# Mutating a helical minibinder against a phage connector protein

The starting design is a 70-residue minibinder that lays its first two helices against a largely helical surface of its target, the phage gp6-like head-tail connector protein from the Bacillus subtilis group.

Starting design: NNPYSGSRFGRLLLNFAEEMAMKPEHTKEQLSFIIWAIESMLKEWAEEISEEQKEYAREYKAYFEKLLNQ

Target: MAVEDRLRTRLEGVDGVTADDIAAWTAEAEDESGLKEGEDDTALLYMALAVAYETLATRAAQYFVYKDGDEMVDKSRLYNNYMRLALNARRNYRKTLRARRGAGQSHAGRADLR

Predicted complex (target, then binder):
């Protein structure tokens, strides 16, 4: 299953996400990670999720400023939620890369639990 | 030293700040949120933002702080 398709599935139901967004975020993840499909698709997917959530966080911040009049708590929560998801995705990206390198030199069972 | 040639997240931050600066007017609530959002990105993403991008972001933050305190 292509990384773009996996990203689309992960973001299913998220408001404001288009097919063009999914394609662009997948391409940006390839550019930022330097990975191509087939090299480390798990790491590539995590980078794509990070790209997506970072973009969604900034959209949420802009939405608050442009829409005006809605509750401040809801908008700051949306921004914070996407920021935390983005940071988790980058953390998982780094862990995946370390585990793949470590899997060649360490116990496979430990790498598999991450 | 083009801020748009820096890290991707830094470009997102600066694009946000630039778009907010282009808005013709702001309420004090909007300004407070913009300032808070810039600061939270600088703090939480410090390792993903170049030093040059941080400098530009701090200048935007100071601009919005000036507007807030008028």
């Amino acid at each position: 299953m292509a990384v773009e398709d996996r990203l689309r599935t992960r973001l299913e139901g998220v408001d404001g996400v288009t097919a063009d967004d999914i394609a662009a975020w997948t391409a940006e993840a390839e550019d930022e990670s330097g990975l191509k499909e087939g090299e480390d698709d798990t790491a590539l997917l995590y980078m794509a999720l990070a790209v997506a959530y970072e973009t969604l966080a900034t959209r949420a911040a802009q939405y608050f400023v442009y829409k005006d009049g809605d509750e401040m708590v809801d908008k700051s929560r949306l921004y914070n939620n996407y920021m935390r998801l983005a940071l988790n995705a980058r953390r998982n990206y780094r862990k995946t890369l370390r585990a793949r390198r470590g899997a060649g030199q360490s116990h496979a069972g430990r790498a598999d639990l991450r | 030293n083009n801020p748009y040639s820096g890290s991707r997240f830094g470009r997102l931050l600066l694009n946000f700040a630039e778009e907010m600066a282009m808005k013709p007017e702001h309420t004090k609530e909007q300004l407070s949120f913009i300032i808070w959002a810039i600061e939270s990105m600088l703090k939480e993403w410090a390792e993903e933002i170049s030093e040059e991008q941080k400098e530009y972001a701090r200048e935007y933050k100071a601009y919005f702080e000036k507007l807030l305190n008028q």

On binder helix 1, R8 forms salt bridges with target E28 and E54, while F9, L12, F16 and M20 make a nonpolar stripe running from target E54 to V65 and Y66. On binder helix 2, F33 rests against target A61, F64 and M72. Further along, binder W36, A37, S40 and M41 surround target Y79, and binder E44, W45 and E48 reach the region of target L87 and R90.

All structures and outcomes here are computed: a model's score, not an experiment, judges each mutation. Every step is compared with the parent, meaning the best design up to that point.

## The middle of helix 2

Problem 1. What happens when M41F puts an aromatic ring in place of a methionine on helix 2?

Solution. The mutation is computed to be strongly unfavorable. Binder M41 lies against target Y79, but with phenylalanine the model cannot place the binder with confidence. A rigid ring may not fit where a flexible chain does, so the parent keeps M41.

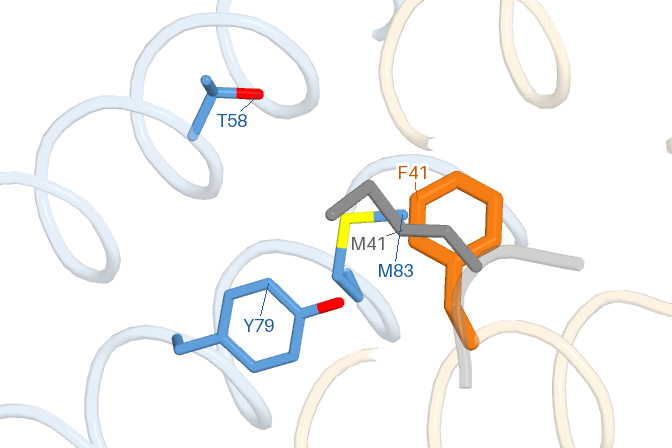
M41F beside target T58, Y79 and M83, with the old side chain gray, the new one orange and target residues blue. In every panel, a dashed line is a polar contact in that particular model; the text counts only contacts that most of the models share.

Problem 2. One turn earlier, A37M lengthens a very short side chain. How does the design fare?

Solution. It is far inferior by the score and is dropped. The backbone of binder A37 hydrogen-bonds to target Y79, whereas the mutant has no reliable pose. Such a close approach of tyrosine to backbone probably leaves little room for a long side chain.

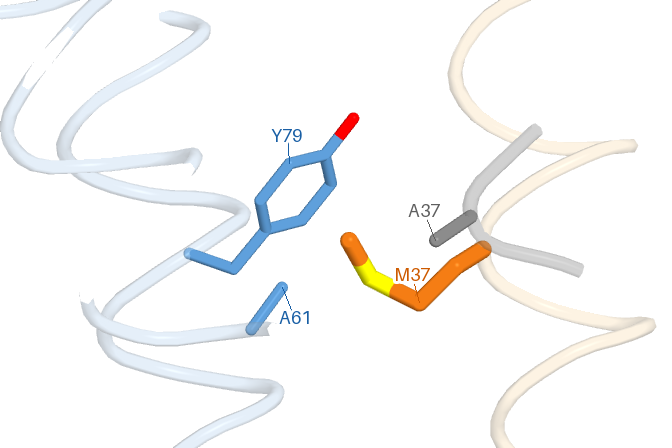
A37M with target A61 and Y79.

Problem 3. S40V exchanges a small polar residue for a branched nonpolar one. What is the effect?

Solution. The exchange is computed to be favorable, and V40 enters the parent. Binder S40 hydrogen-bonds to target Y79, while valine only grazes that residue. Elsewhere, the backbone of binder E19 gains a hydrogen bond to target Y66. The serine's bond appears dispensable, perhaps because a hydroxyl must give up water to make it, although valine's faint contact does not explain the gain by itself.

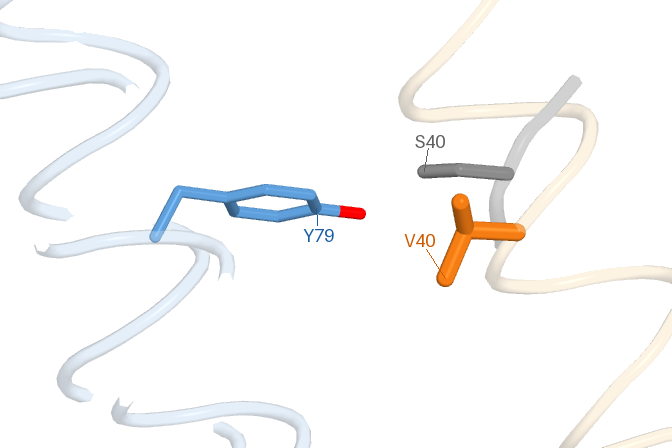
S40V next to target Y79.

Problem 4. F33Y adds a hydroxyl to a ring on helix 2. How does this compare with the new parent?

Solution. By the score it is much inferior, so F33 stays. Both rings contact target A61, F64, V65 and S76, but tyrosine lacks phenylalanine's contact with target Y79. The hydroxyl may be awkward to bury, or may nudge the ring aside. A salt bridge gained between binder R8 and target E28 does not compensate.

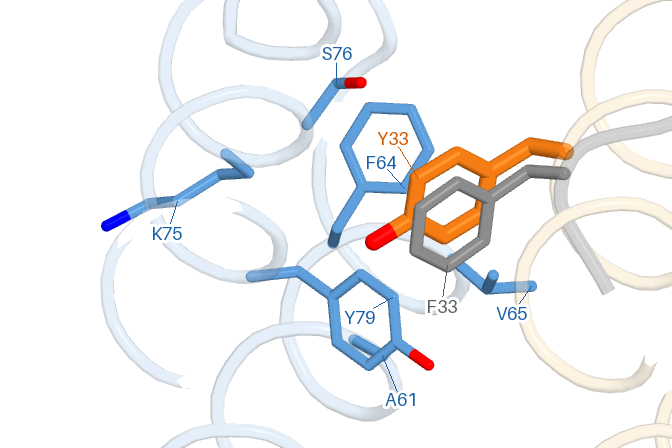
F33Y among target A61, F64, V65, K75, S76 and Y79.

Problem 5. What follows from shrinking a double ring to a single one with W36F?

Solution. The change is computed to be unfavorable and is not kept. Binder W36 sits against target Y79, whereas phenylalanine merely brushes target Y79 and N80. The smaller ring seems unable to cover this surface as tryptophan does.

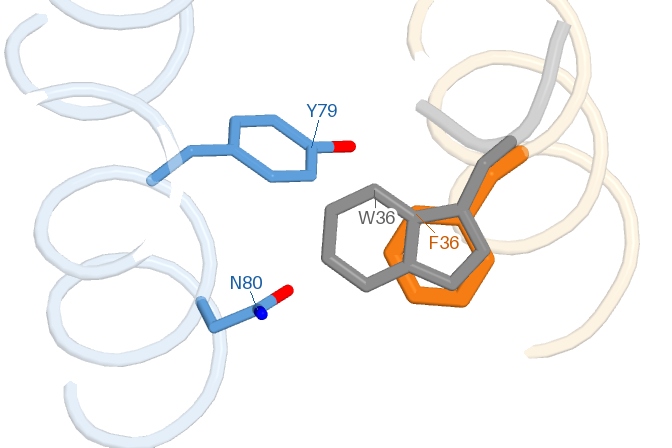
W36F with target Y79 and N80.

## Along both helices

Problem 6. Late in helix 1, E19I replaces an acid with a hydrocarbon side chain. What results?

Solution. The mutant is inferior by the score, and E19 remains. The parent's backbone hydrogen bond from E19 to target Y66 disappears, and isoleucine finds no consistent partner. Binder M20 also loses target Q62, while binder R8 trades its salt bridge with target E32 for one with E28. A nonpolar group left facing water plausibly offers nothing in return for the lost contacts.

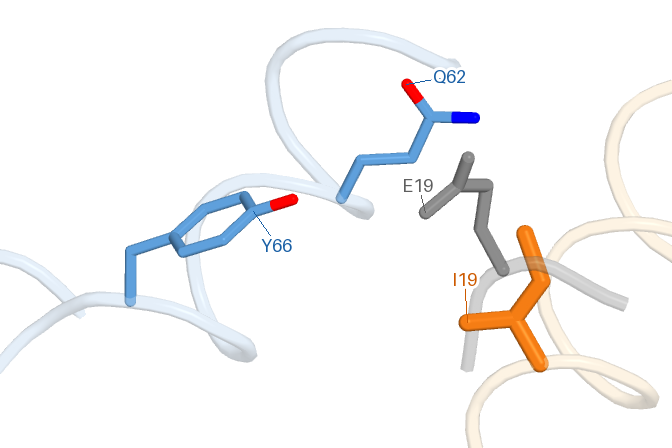
E19I near target Q62 and Y66.

Problem 7. Back on helix 2, W36H introduces a small polar ring. How is it judged?

Solution. It is computed to be highly unfavorable, and the parent retains W36. Where tryptophan leans on target Y79, histidine leaves the whole binding arrangement uncertain. Taken with the milder loss from phenylalanine, this suggests that both ring area and nonpolar character matter here.

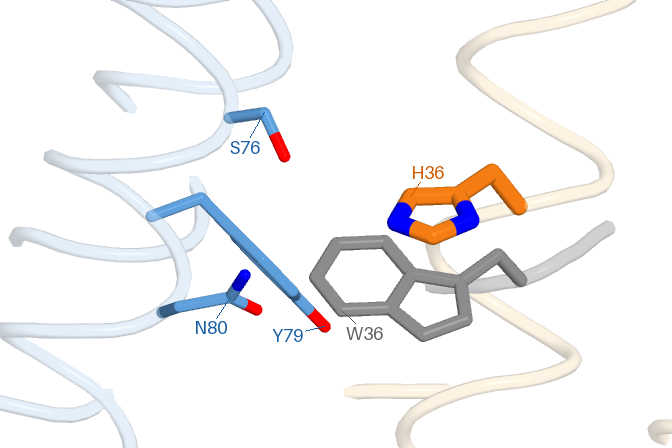
W36H with target S76, Y79 and N80.

Problem 8. A37I places a branched side chain in the middle of helix 2. What does that do?

Solution. The design is far inferior by the score and is set aside. In the parent, binder A37 both touches target Y79 and hydrogen-bonds to it through the backbone. With isoleucine, no dependable complex emerges. Flexible methionine and branched isoleucine fare alike, which points to size as the likely obstacle.

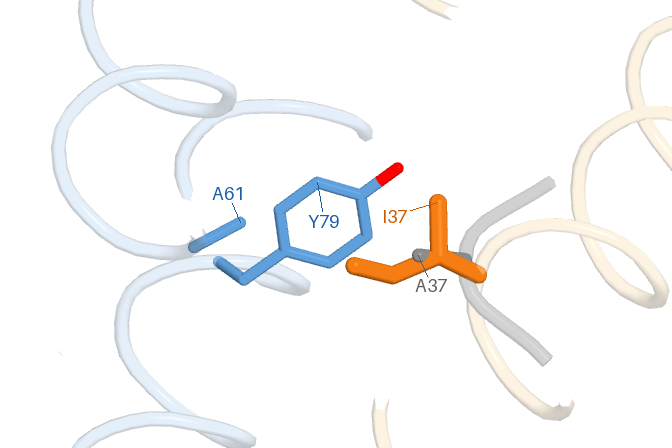
A37I beside target A61 and Y79.

Problem 9. Further along helix 2, E44R reverses a charge. What is the outcome?

Solution. The reversal is computed to be very unfavorable, so E44 is kept. The binder's glutamate rests on target L87, and the arginine variant cannot be positioned reliably. Target R84, R90, R91 and R94 make this region positively charged, so repulsion is a reasonable inference, though there is no trustworthy pose to show it.

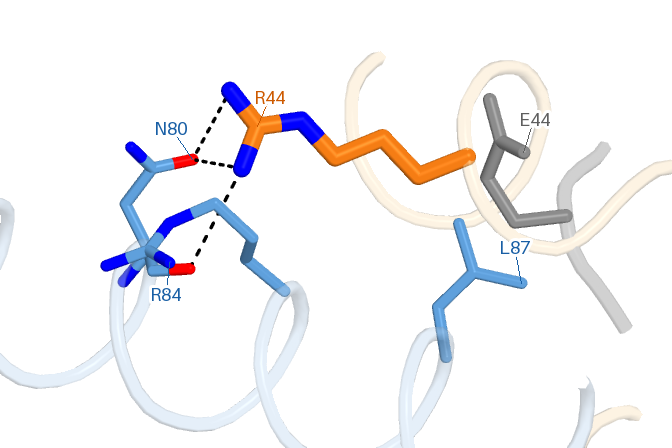
E44R with target N80, R84 and L87.

Problem 10. On helix 1, L13I moves a side chain's branch point without changing its size. How does the design respond?

Solution. It is far superior by the score and becomes the parent, now carrying L13I/S40V. Binder L13 has no stable contact with the target, but I13 reaches target Y79. Binder R8 also shifts: it swaps target E32 for E28 as a salt-bridge partner, hydrogen-bonds to the backbone of target V51, lies against target E54 and moves clear of the like charge of target R90. The backbone bond from binder E19 to target Y66 is lost.

Isoleucine's shape may help enclose the target tyrosine and seat helix 1. A similar shift of binder R8 accompanies the unfavorable step 6, so that shift alone is unlikely to explain the gain.

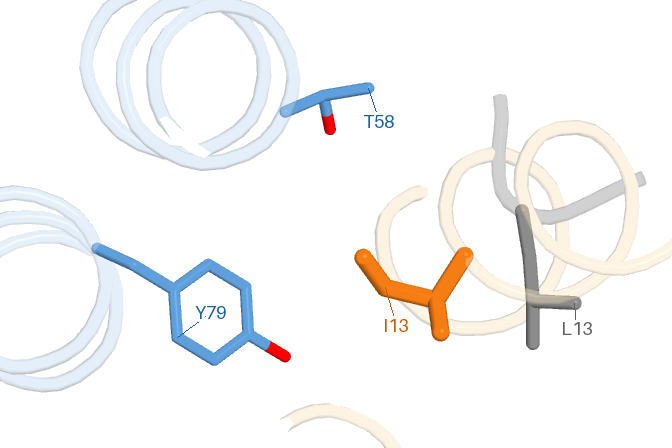
L13I with target T58 and Y79.

## Helix 1 and the far end of helix 2

Problem 11. Early in helix 1, R8H substitutes a short, mostly neutral ring for arginine. What happens?

Solution. The substitution is computed to be strongly unfavorable and is discarded. Binder R8 bridges to target E28 and E54 and hydrogen-bonds to target T55 and the backbone of V51. With histidine, the model settles on no convincing pose. Histidine probably lacks both the reach and the charge to serve these partners.

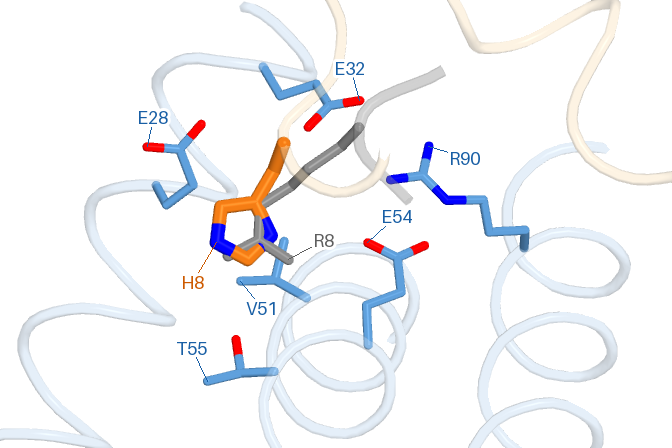
R8H amid target E28, E32, V51, E54, T55 and R90.

Problem 12. E48D shortens an acid at the far end of helix 2 by one carbon. How does it compare?

Solution. The shorter version is much inferior by the score, leaving E48 in place. Both acids form a salt bridge with target R94, but aspartate loses the contact with target L87, and binder W45 loses its hydrogen bond to the backbone of target M83. Charge alone seems insufficient, and glutamate's length may let the salt bridge and the neighboring packing coexist.

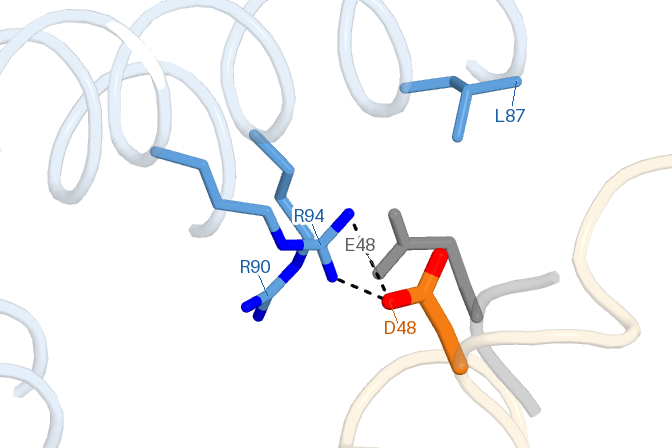
E48D with target L87, R90 and R94.

Problem 13. L12N puts a polar amide of roughly leucine's shape on helix 1. What is the effect?

Solution. It is computed to be highly unfavorable, and L12 stays. The binder's leucine lies against target E54 and T58, while the asparagine variant gives no credible placement. Even polar target residues present carbon surfaces, which leucine presumably covers better than an amide can.

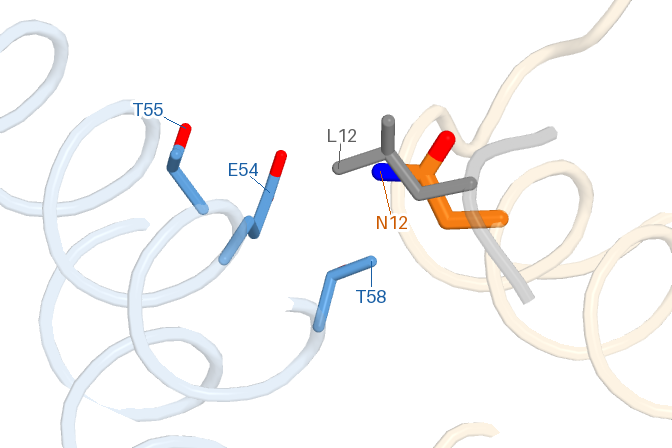
L12N beside target E54, T55 and T58.

Problem 14. One turn earlier, F9Q trades an aromatic ring for an amide. How does that fare?

Solution. By the score the mutant is far inferior, so the parent keeps F9. The ring spans target E54, A57, Y79 and M83, whereas glutamine holds only E54, adding a hydrogen bond to it. Binder I13, F16 and E29 also lose contact with target Y79, V65 and M72, respectively. New contacts from binder M20, V40 and M41 do not make up the difference. The ring appears to brace the binder across separate stretches of the target.

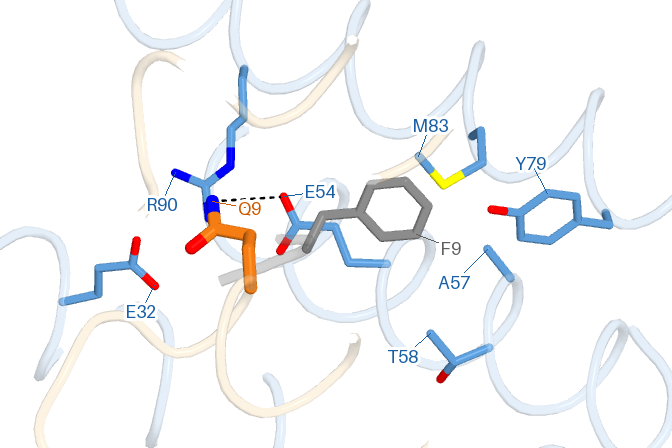
F9Q with target residues including E54, A57, Y79 and M83.

Problem 15. L12K adds a positive charge to helix 1. What comes of it?

Solution. This mutation is computed to be very unfavorable and is not carried forward. Leucine's packing against target E54 and T58 gives way to an uncertain complex. Lysine might be expected to pair with target E54, but its result, together with asparagine's, suggests that this position needs nonpolar packing more than a polar partner.

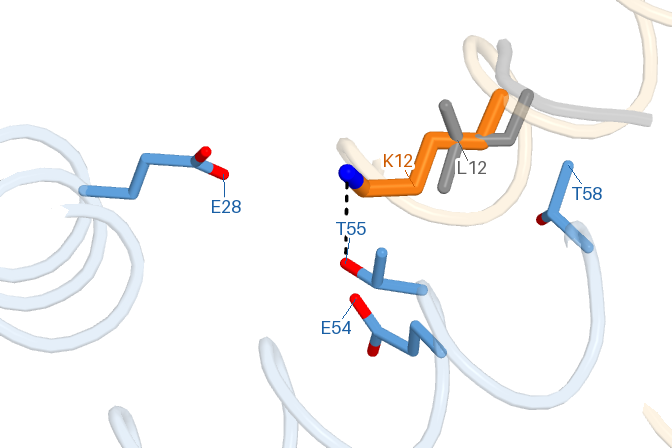
L12K near target E28, E54, T55 and T58.

## The two ends of the interface

Problem 16. Late in helix 1, M20Q replaces methionine with a polar side chain of similar length. What is the result?

Solution. The design is superior by the score, and Q20 joins the parent. Old and new side chains both rest on target V65, so the contacts do not explain the gain. One possibility is that glutamine better suits a partly exposed edge of the interface.

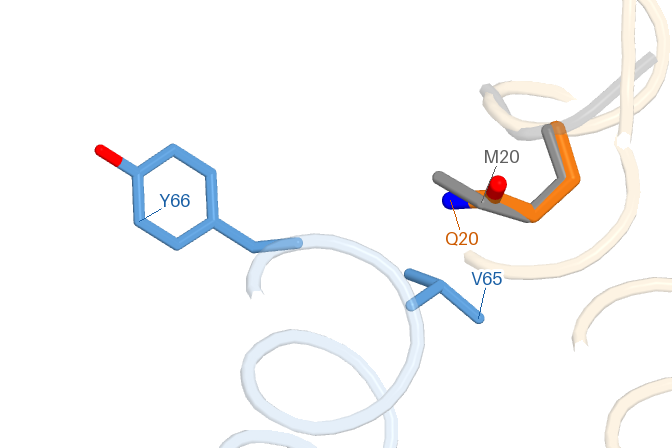
M20Q with target V65 and Y66.

Problem 17. At the far end of helix 2, E48K turns an acid into a base. How is this judged?

Solution. It is computed to be strongly unfavorable, and E48 is retained. Glutamate touches target L87 and pairs with target R94. Lysine instead lies against target R90, with its charge close to both that arginine and R94. Binder V40 gains a contact with target Y79, but binder W45 again loses its hydrogen bond to the backbone of target M83. Repulsion is a likely cause, compounded by the kind of disturbed packing seen with aspartate.

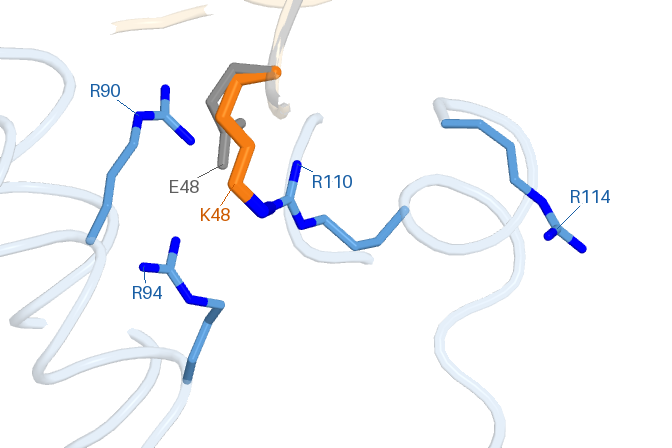
E48K with target R90, R94, R110 and R114, the old binder laid onto the new pose.

Problem 18. What does R8H do in a parent that now contains Q20?

Solution. The mutant is again far inferior by the score and is rejected. Binder R8 still engages target E28, E54, V51 and T55, and histidine still yields no reliable pose. The mutation at the other end of helix 1 does not appear to lessen the dependence on arginine.

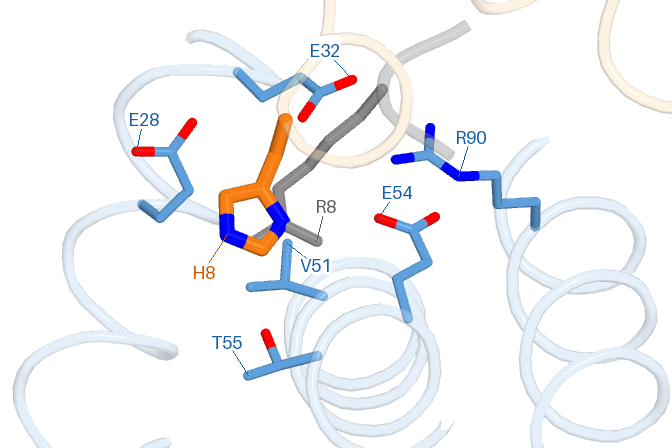
R8H with target E28, E32, V51, E54, T55 and R90.

## The whole interface

The best design is the one from step 16, carrying L13I/M20Q/S40V. It is far superior to the starting design by the score, and its interface is predicted with confidence. In this model, binder V40 rests on target M83, and binder E44 forms a salt bridge with target R84.

Final design: NNPYSGSRFGRLILNFAEEQAMKPEHTKEQLSFIIWAIEVMLKEWAEEISEEQKEYAREYKAYFEKLLNQ

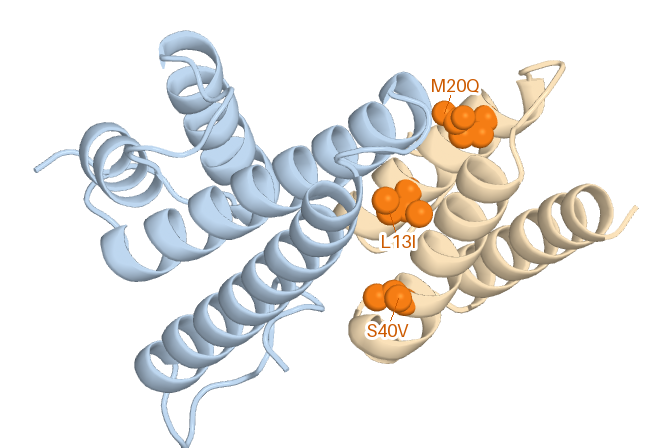
The final complex, with the target pale blue, the binder pale orange and side chains that differ from the start as orange spheres.

The predictions favor a closely fitted nonpolar core around target Y79. On the binder, that means phenylalanine at 9 and 33, isoleucine at 13, a broad tryptophan ring at 36, a small alanine at 37, valine over serine at 40 and a flexible methionine at 41. Nearby, leucine at 12 covers target E54 and T58, while glutamine is preferred to methionine at 20, beside target V65. Binder F16 and W45 also make broad contacts, though no step tests them.

The predictions also favor long, complementary charges: arginine at binder position 8 for target E28 and E54, and glutamates at binder positions 44 and 48 for target R84 and R94. They argue against reversing either glutamate's charge, shortening the side chain at 8 or 48, adding bulk at 37 or 41, shrinking the ring at 36, or introducing polar groups at 9, 12 or 33.